Researcher: What is the starting design, and how does it sit?

Modeller: It is an antibody Fv against an HMA domain-containing protein from grasses. All structures and outcomes here are computed predictions, not measurements.

Researcher: These are the sequences, numbered sequentially along each chain.

Target: MSDKFYRMTVRMSIDCNGCYKRIRRVLLQMQEDLDSHLIDRKQQRVSVCGAFVPQDVAIKLRNKANRRVEILEIKEIDAGDGHRP

Starting Fv: VH: QVQLVQSGAEVKETGESLNISCKVSGNSSTNLNISWVRQMPGNGLEWMGRIYAKRSYINYRPSFQGHVTISADKSTSTAYLQWRSLKASDTAMYYCARSDLIVSSPDFSQRVLDIWGQGTMVTVSS VL: EIVMTQSPLTLPVTPGAPASISCRSSQSVVGLGGYSLLDWYLQKPGQSPQLLIYLASNRFSGVPDRFSGSGSGTDFTLKISRVEAEDVGVYYCMQHLKGRDFGQGTRLEIK

The two are predicted to dock like this:
């Protein structure tokens, strides 16, 4: 009941098409944690929104994508899909 | 194939309690992400709130918070909409709808209300 | 709360003719990545709503290509290139950037 809704932005290396596809697949498999995601290949960033524990999502991304994850921002946001820049 | 099956029509009196249900069948996911939508007679659609049962996350439109309770039973894949004390103005059709994650572009996903229940008509007389 | 205003509220159309429905939001519905979080739904007579368009312009699975969506920010349009009898019903836009708000609906009629 008391879970908060977050937007988290992480830096991840997305330096090949295979790496990109793996990251996308991992994010889609995390439907139980996420309401949305945005992959920015140019800036090598991934943004996720949802009612999750930020540290748990970051760890899951690192383990499943087998790539370093650097948390850049965690922001508690209003309920909704939470996509505001 | 996923279906949302709602409980049957209800005829109640002002002040009575009510619990209506929305059962998700054919769902291989352990998570329920269900919205409730009200349609008053002759009027448009009004989003009431949603539940994401795995995270115990419930989000209400402010005008409905405190008036209704949204809940779910994960073991039966059923979401519920409950009133403690019905008003005549609660007379409406109530829909449940699944919030499903959709890939709209290679880089972006978001949730849509892709599957809707058949509706539960609630009539409240004085 | 974002107020979603549709026009017209009733749209009589000759079969085979085009139709255009406008939806305007009281504030921007643009989210991350520049995507407008605006979807369109159709409620046919006696039926539950069904999704037509998501993110302003993407047709949902099974939706005929005569339906198209456009616009961004605060101004959105749903177009039907050639209206068929099965298109009768009430069309709703819905924003979901902040909470979820439906427009008041546009009732499409065959005249």

Modeller: CDR-H3 runs along a target strand, with VH Asp107 and Ser109 pairing backbone to backbone with target Ile39 and His37. VH Arg50 and Arg111 form salt bridges with target Asp35. CDR-H2 covers target Glu32, Asp33, Phe5 and Ala51, while VL Leu32 rests on target Arg7 and Leu38, and CDR-L3 meets the target's tail.

Researcher: What happens with VH Tyr57Val + VH Ser109Thr + VL Leu32Lys?

Modeller: The modelled interaction gets weaker, and the Fv docks differently. VH Val57 loses target Phe5 and Ala51, VH Thr109 leaves target His37 for Ile77, and VL Lys32 moves to a salt bridge with target Glu76. The starting design remains the incumbent.

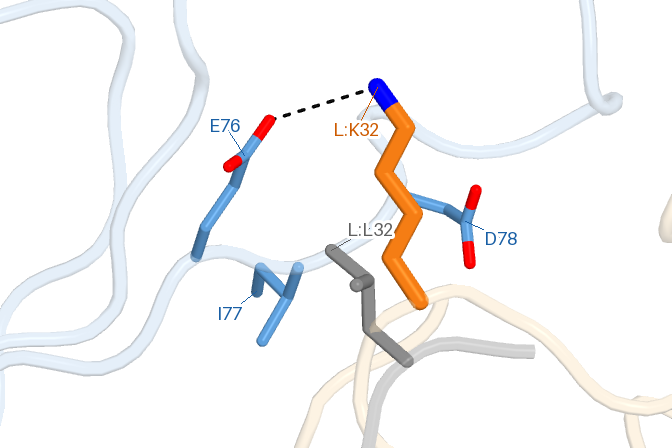
VL Leu32Lys near target Glu76, Ile77 and Asp78, with the old binder overlaid on the new pose (old side chain gray, new orange, target blue). In every panel, a dashed line is a polar contact in that particular model; some don't hold up in repeat predictions, and the text doesn't count them.

Researcher: And VH Ile58Thr + VH Leu101Phe + VH Phe108Glu?

Modeller: Predicted binding is about level, so the incumbent stays. VH position 58 remains off the interface, while VH Phe101 and Glu108 keep their predecessors' partners, target Gln31 and Leu38. An aromatic ring at 108 therefore seems dispensable here.

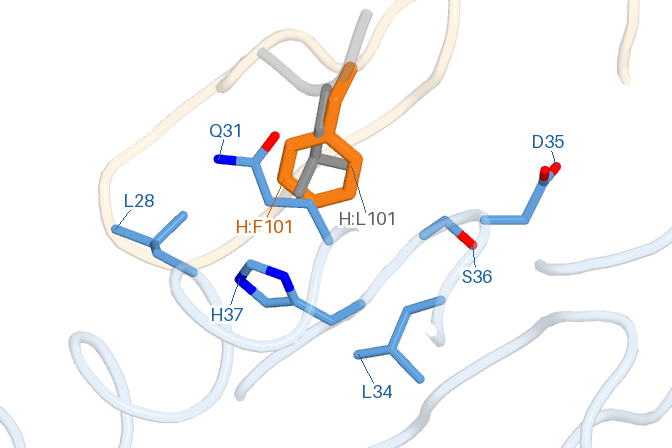
VH Leu101Phe near target Leu28, Gln31 and His37.

Researcher: How about VH Val103Trp + VH Pro106Thr + VL Gly31His?

Modeller: The modelled interaction hardly changes. VH Trp103 spreads beyond target Leu28 to Arg24, Leu27 and His37, VH Thr106 adds a side-chain hydrogen bond to target Tyr20, and VL His31 reaches target His83. Losses elsewhere may offset this, and nothing is kept.

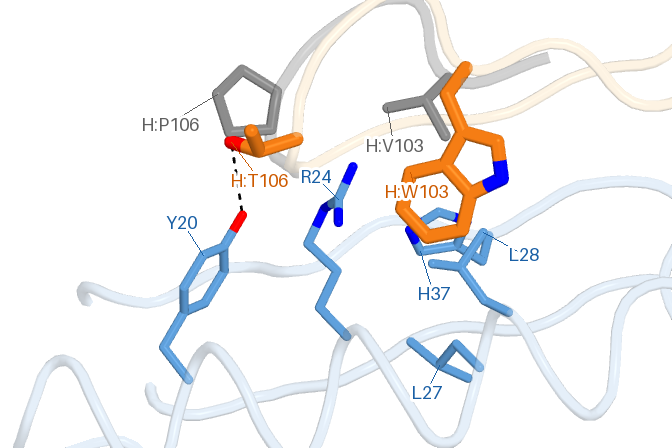
VH Pro106Thr + VH Val103Trp near target Tyr20, Arg24 and Leu28.

Researcher: What about VH Val103Tyr + VH Arg111His + VL Leu37Ser?

Modeller: This variant is a poorer predicted binder and is dropped. VH Tyr103 adds target His37, and VL Ser37 loses only a marginal contact. VH His111, shorter and mostly neutral, gives up the salt bridge to target Asp35 and the bond to Gln31's backbone, plausibly the main cost.

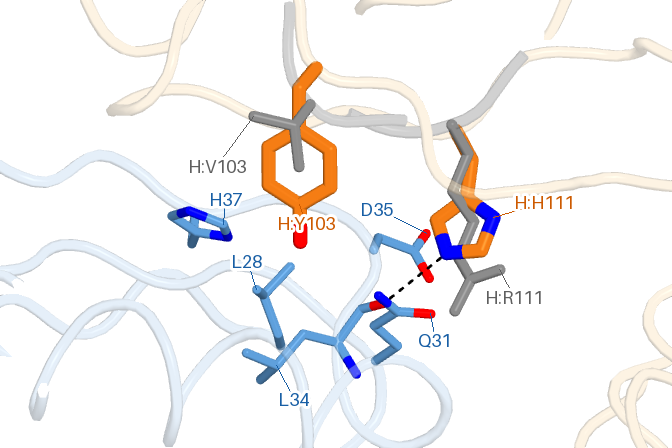
VH Arg111His + VH Val103Tyr near target Leu28, Gln31 and Asp35.

Researcher: And VH Asp107Ser + VL Lys98Pro?

Modeller: Predicted binding stays much the same, as does the incumbent. VH Ser107 loses target Tyr20 but keeps the backbone pairing with Ile39. VL Pro98 removes a positive charge near target Arg84 and settles against Phe5, Ile77 and Ala79. The effects may cancel.

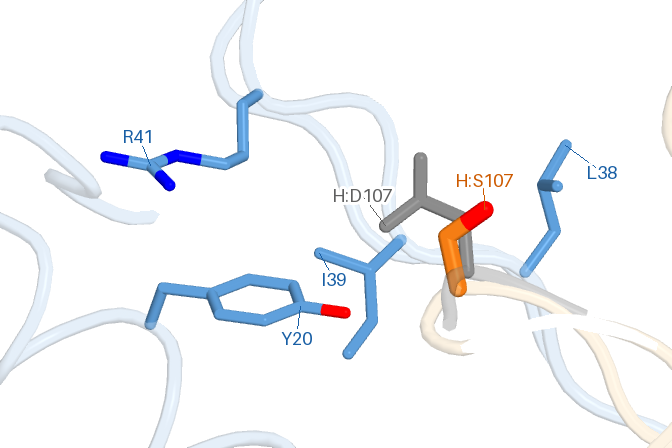
VH Asp107Ser near target Tyr20, Leu38 and Ile39.

Researcher: What does VH Ser109Gly + VL Arg100Leu do?

Modeller: It weakens the modelled interaction and is discarded. The pose changes, VH Gly109 loses target His37, and VL Leu100 cannot replace the salt bridge to target Asp81. Glycine's flexibility may loosen the strand pairing.

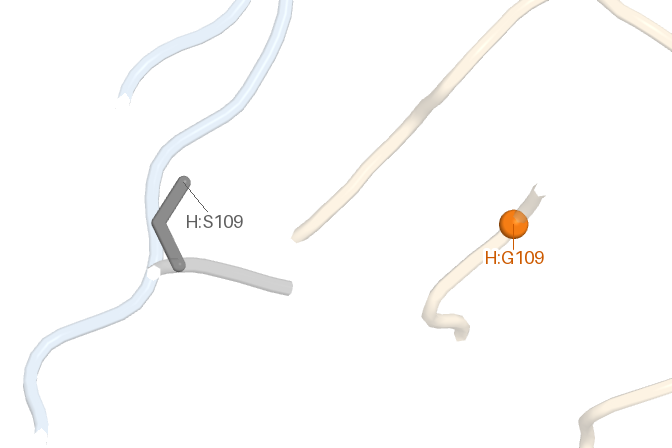
VH Ser109Gly, with the old binder overlaid on the new pose and no target residue close enough to draw.

Researcher: How does VH Asn31Ser + VH Tyr57Ala + VH Ser104Val fare?

Modeller: It is a far better predicted binder and becomes the incumbent. VH Ser31 still meets target Glu32, and VH Val104 makes no lasting contact. VH Ala57 touches target Asp3 and Phe5, while VH Arg50 and Tyr52 also close on Phe5. Removing the ring may make room, but no replacement can be credited alone.

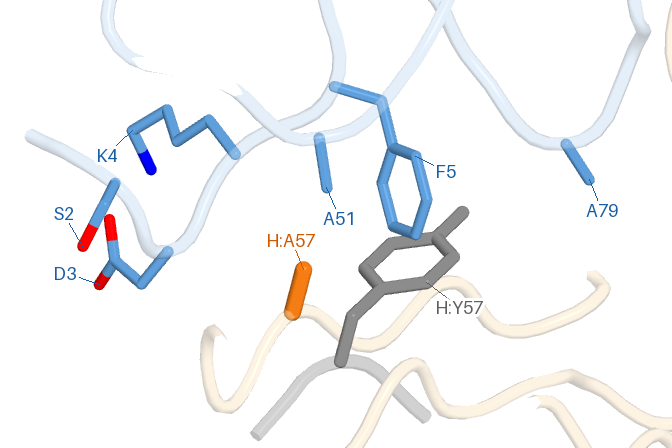
VH Tyr57Ala near target Asp3, Phe5 and Ala51.

Researcher: And VH Tyr52Lys + VH Asn59Asp + VL Gly31Pro?

Modeller: The modelled interaction gets weaker, so the incumbent holds. As the pose shifts, VH Lys52 trades tyrosine's contacts with target Phe5, Glu32 and Asp33 for a hydrogen bond to Ala51's backbone. VH Asp59 loses target Phe5 and Ala79. VL Pro31 reaches target Cys49, apparently too little compensation.

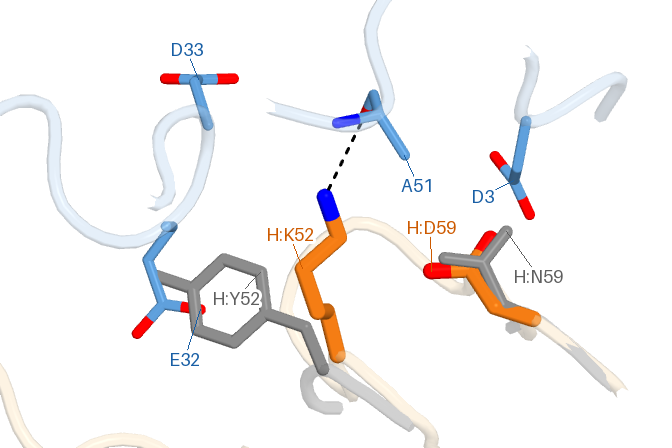
VH Tyr52Lys + VH Asn59Asp near target Asp3, Glu32, Asp33 and Ala51, with the old binder overlaid on the new pose.

Researcher: What about VH Arg111Phe + VL Leu32Tyr + VL Gly33Leu?

Modeller: This is a far poorer predicted binder, and is dropped. No reliable docking emerges, so its contacts are unknown. At VH 111, phenylalanine cannot supply arginine's salt bridge to target Asp35, and the bulkier VL residues might crowd target Leu38.

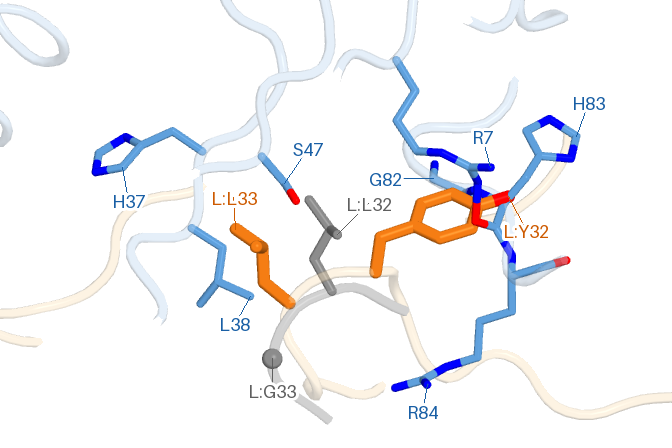
VL Leu32Tyr + VL Gly33Leu near target Arg7, Leu38 and Ser47, with the variant overlaid on the earlier pose.

Researcher: And VH Ala57Tyr + VL His96Arg?

Modeller: The modelled interaction gets much weaker, leaving the incumbent in place. VH Tyr57 lies against target Lys4, Phe5 and Ala51, while VH Arg50 and Tyr52 lose Phe5. VL Arg96 only grazes target Gly82, but adds positive charge as VL Lys98 nears target Arg84. Either replacement could be responsible.

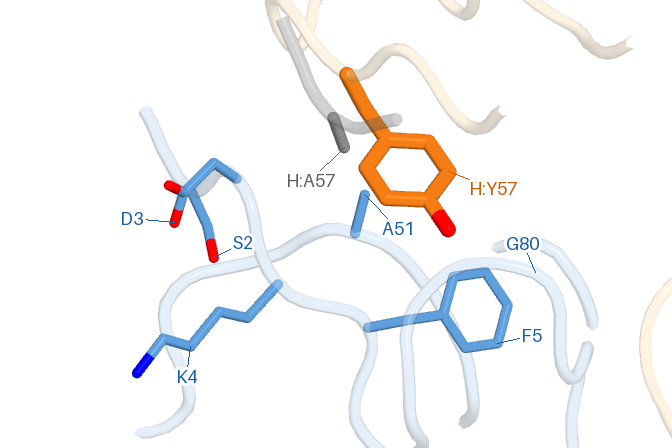
VH Ala57Tyr near target Lys4, Phe5 and Ala51.

Researcher: How about VH Asp107Ser + VL Val30Ile + VL Gly33Arg?

Modeller: The result is a far poorer predicted binder and is not kept. VH Ser107 holds target Ile39 but reaches Tyr20 only through its own backbone. VL Ile30 brushes target Pro85, VL Arg33 lies on target Leu38, and VL Leu32 moves toward the tail. Since Asp107Ser was tolerated in another combination, disturbed CDR-L1 is a plausible cause.

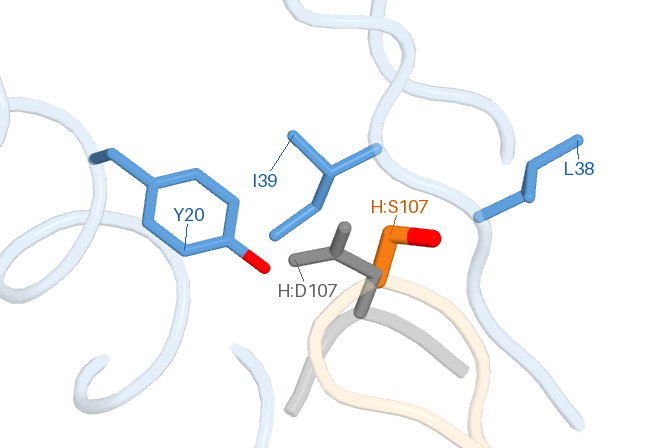
VH Asp107Ser near target Tyr20, Leu38 and Ile39.

Researcher: What comes of VH Ala57Tyr + VH Asp100Asn?

Modeller: Predicted binding is essentially unchanged, and the incumbent stays. The pose shifts, with VH Tyr57 keeping target Asp3 and exchanging Phe5 for Ala51. VH position 100 stays out of contact. Tyrosine at 57 is thus not always costly, which casts suspicion on the earlier VL His96Arg.

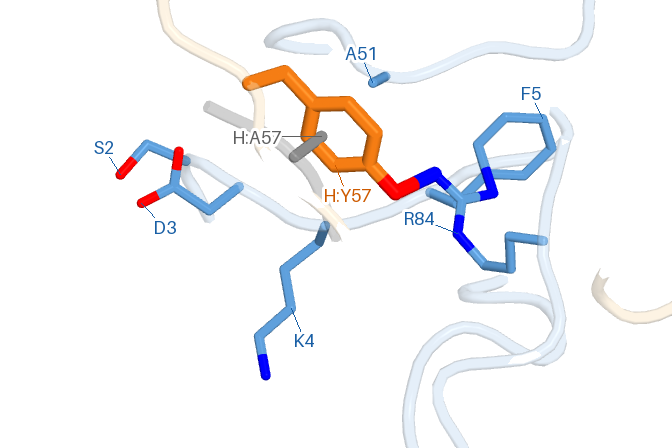
VH Ala57Tyr near target Asp3, Phe5 and Ala51.

Researcher: And VH Val103Gln + VL Leu32Arg + VL Arg100Gln?

Modeller: The modelled interaction weakens, and the variant is set aside. VH Gln103 settles on target Leu28, and VL position 100 remains unengaged. VL Arg32 hydrogen-bonds to target Ser47 but abandons Leu38 and Cys49 and approaches Arg7, where like charges probably repel.

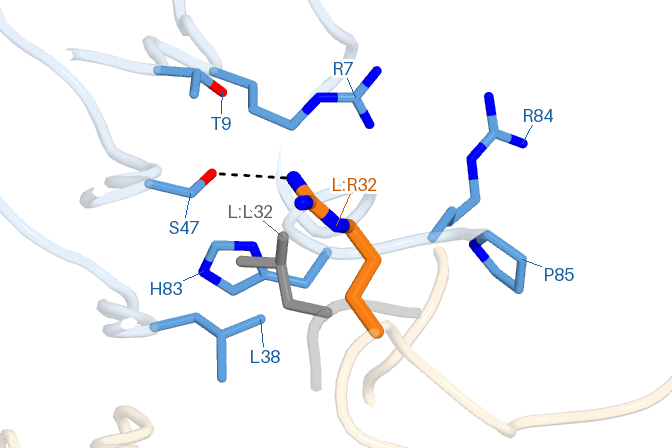
VL Leu32Arg near target Arg7, Leu38, Ser47 and His83.

Researcher: What happens with VH Leu101Pro + VL Lys98Pro?

Modeller: This is a better predicted binder and takes over as incumbent. VH Pro101 keeps target Gln31, and VL Pro98 exchanges glancing tail contacts for packing against target Ile77. The pose shifts, drawing VH Tyr52 off target Phe5. The prolines may stiffen their loops helpfully, though Lys98Pro brought no net gain in its earlier pairing.

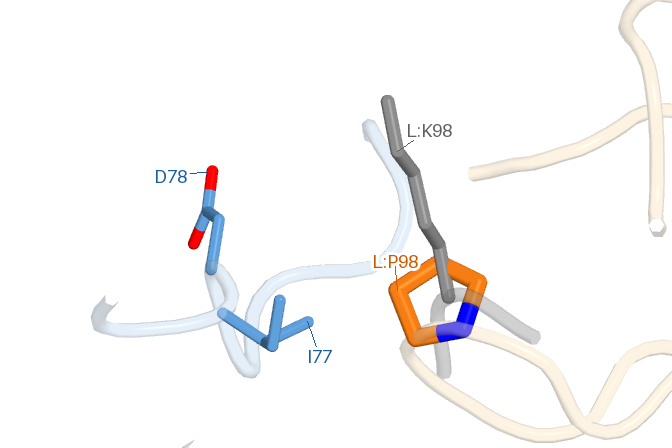
VL Lys98Pro near target Ile77 and Asp78, with the old binder overlaid on the new pose.

Researcher: And VH Tyr52His + VH Ser109Asp?

Modeller: The modelled interaction gets weaker, so neither is kept. VH His52 swaps a hydrogen bond with target Asp35 for contacts with Glu32 and Asp33. VH Asp109 retains serine's bonds to target Gln31 and His37. The contacts don't explain the decline, though added negative charge may suit this acidic neighbourhood poorly.

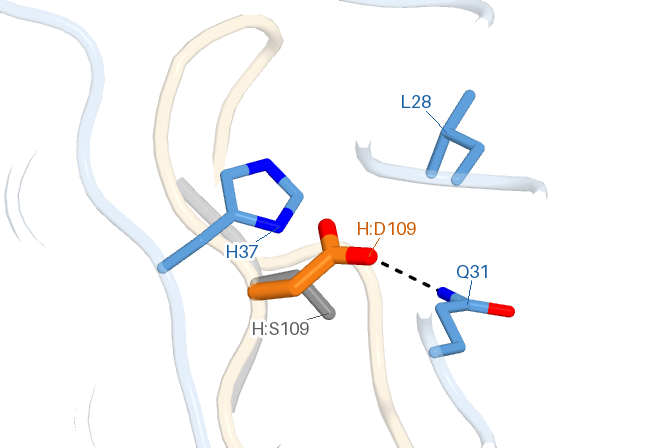
VH Ser109Asp near target Leu28, Gln31 and His37.

Researcher: How about VH Tyr52Asn + VH Ala57Tyr + VL Arg100Tyr?

Modeller: The modelled interaction gets stronger, making this the incumbent. VH Asn52 lets go of target Asp35, and VL Tyr100 has no stable partner. VH Tyr57 extends from target Asp3 to Phe5 and Ala51, while VH Lys54 switches its salt bridge from target Glu32 to Asp33. A smaller residue at 52 may leave room for the ring at 57.

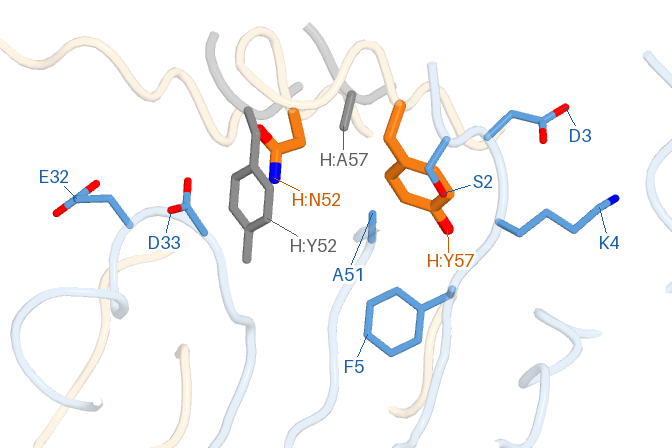
VH Ala57Tyr + VH Tyr52Asn near target Asp3, Phe5, Asp33 and Ala51.

Researcher: Which design is best overall?

Modeller: That one, a far better predicted binder than the start, with a confidently modelled interface. It carries VH Asn31Ser + VH Tyr52Asn + VH Leu101Pro + VH Ser104Val + VL Lys98Pro + VL Arg100Tyr, with VH 57 back at tyrosine.

Final Fv: VH: QVQLVQSGAEVKETGESLNISCKVSGNSSTSLNISWVRQMPGNGLEWMGRINAKRSYINYRPSFQGHVTISADKSTSTAYLQWRSLKASDTAMYYCARSDPIVVSPDFSQRVLDIWGQGTMVTVSS VL: EIVMTQSPLTLPVTPGAPASISCRSSQSVVGLGGYSLLDWYLQKPGQSPQLLIYLASNRFSGVPDRFSGSGSGTDFTLKISRVEAEDVGVYYCMQHLPGYDFGQGTRLEIK

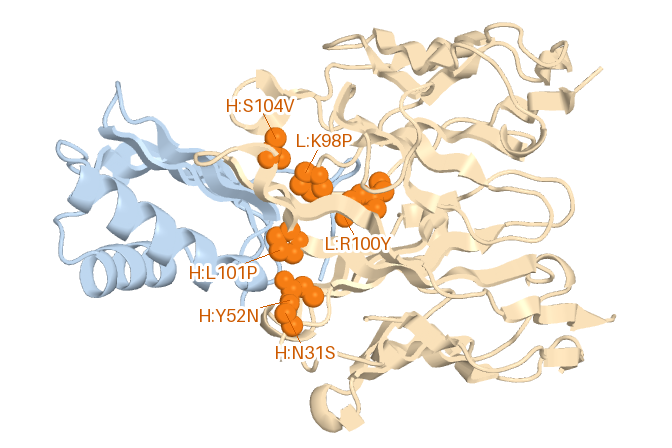
The final complex, target pale blue and binder pale orange, with side chains that differ from the start as orange spheres.

Researcher: So what does this target want from a binder?

Modeller: The predictions favor CDR-H3 pairing with target His37 and Ile39 through VH Ser109 and Asp107, and positive side chains facing the acidic loop: VH Arg50 and Arg111 at target Asp35, VH Lys54 at target Asp33. They also favor nonpolar packing, with VL Leu32 on target Leu38 and Cys49, and VL Pro98 on target Phe5 and Ile77. Whether VH 57 should be small or aromatic appears to depend on its neighbours.

Every variant replacing VH Ser109, VH Arg111 or VL Leu32 is a poorer predicted binder, although none isolates the cause. The predictions argue against disturbing those positions, or adding positive charge to VL near target Arg7 and Arg84.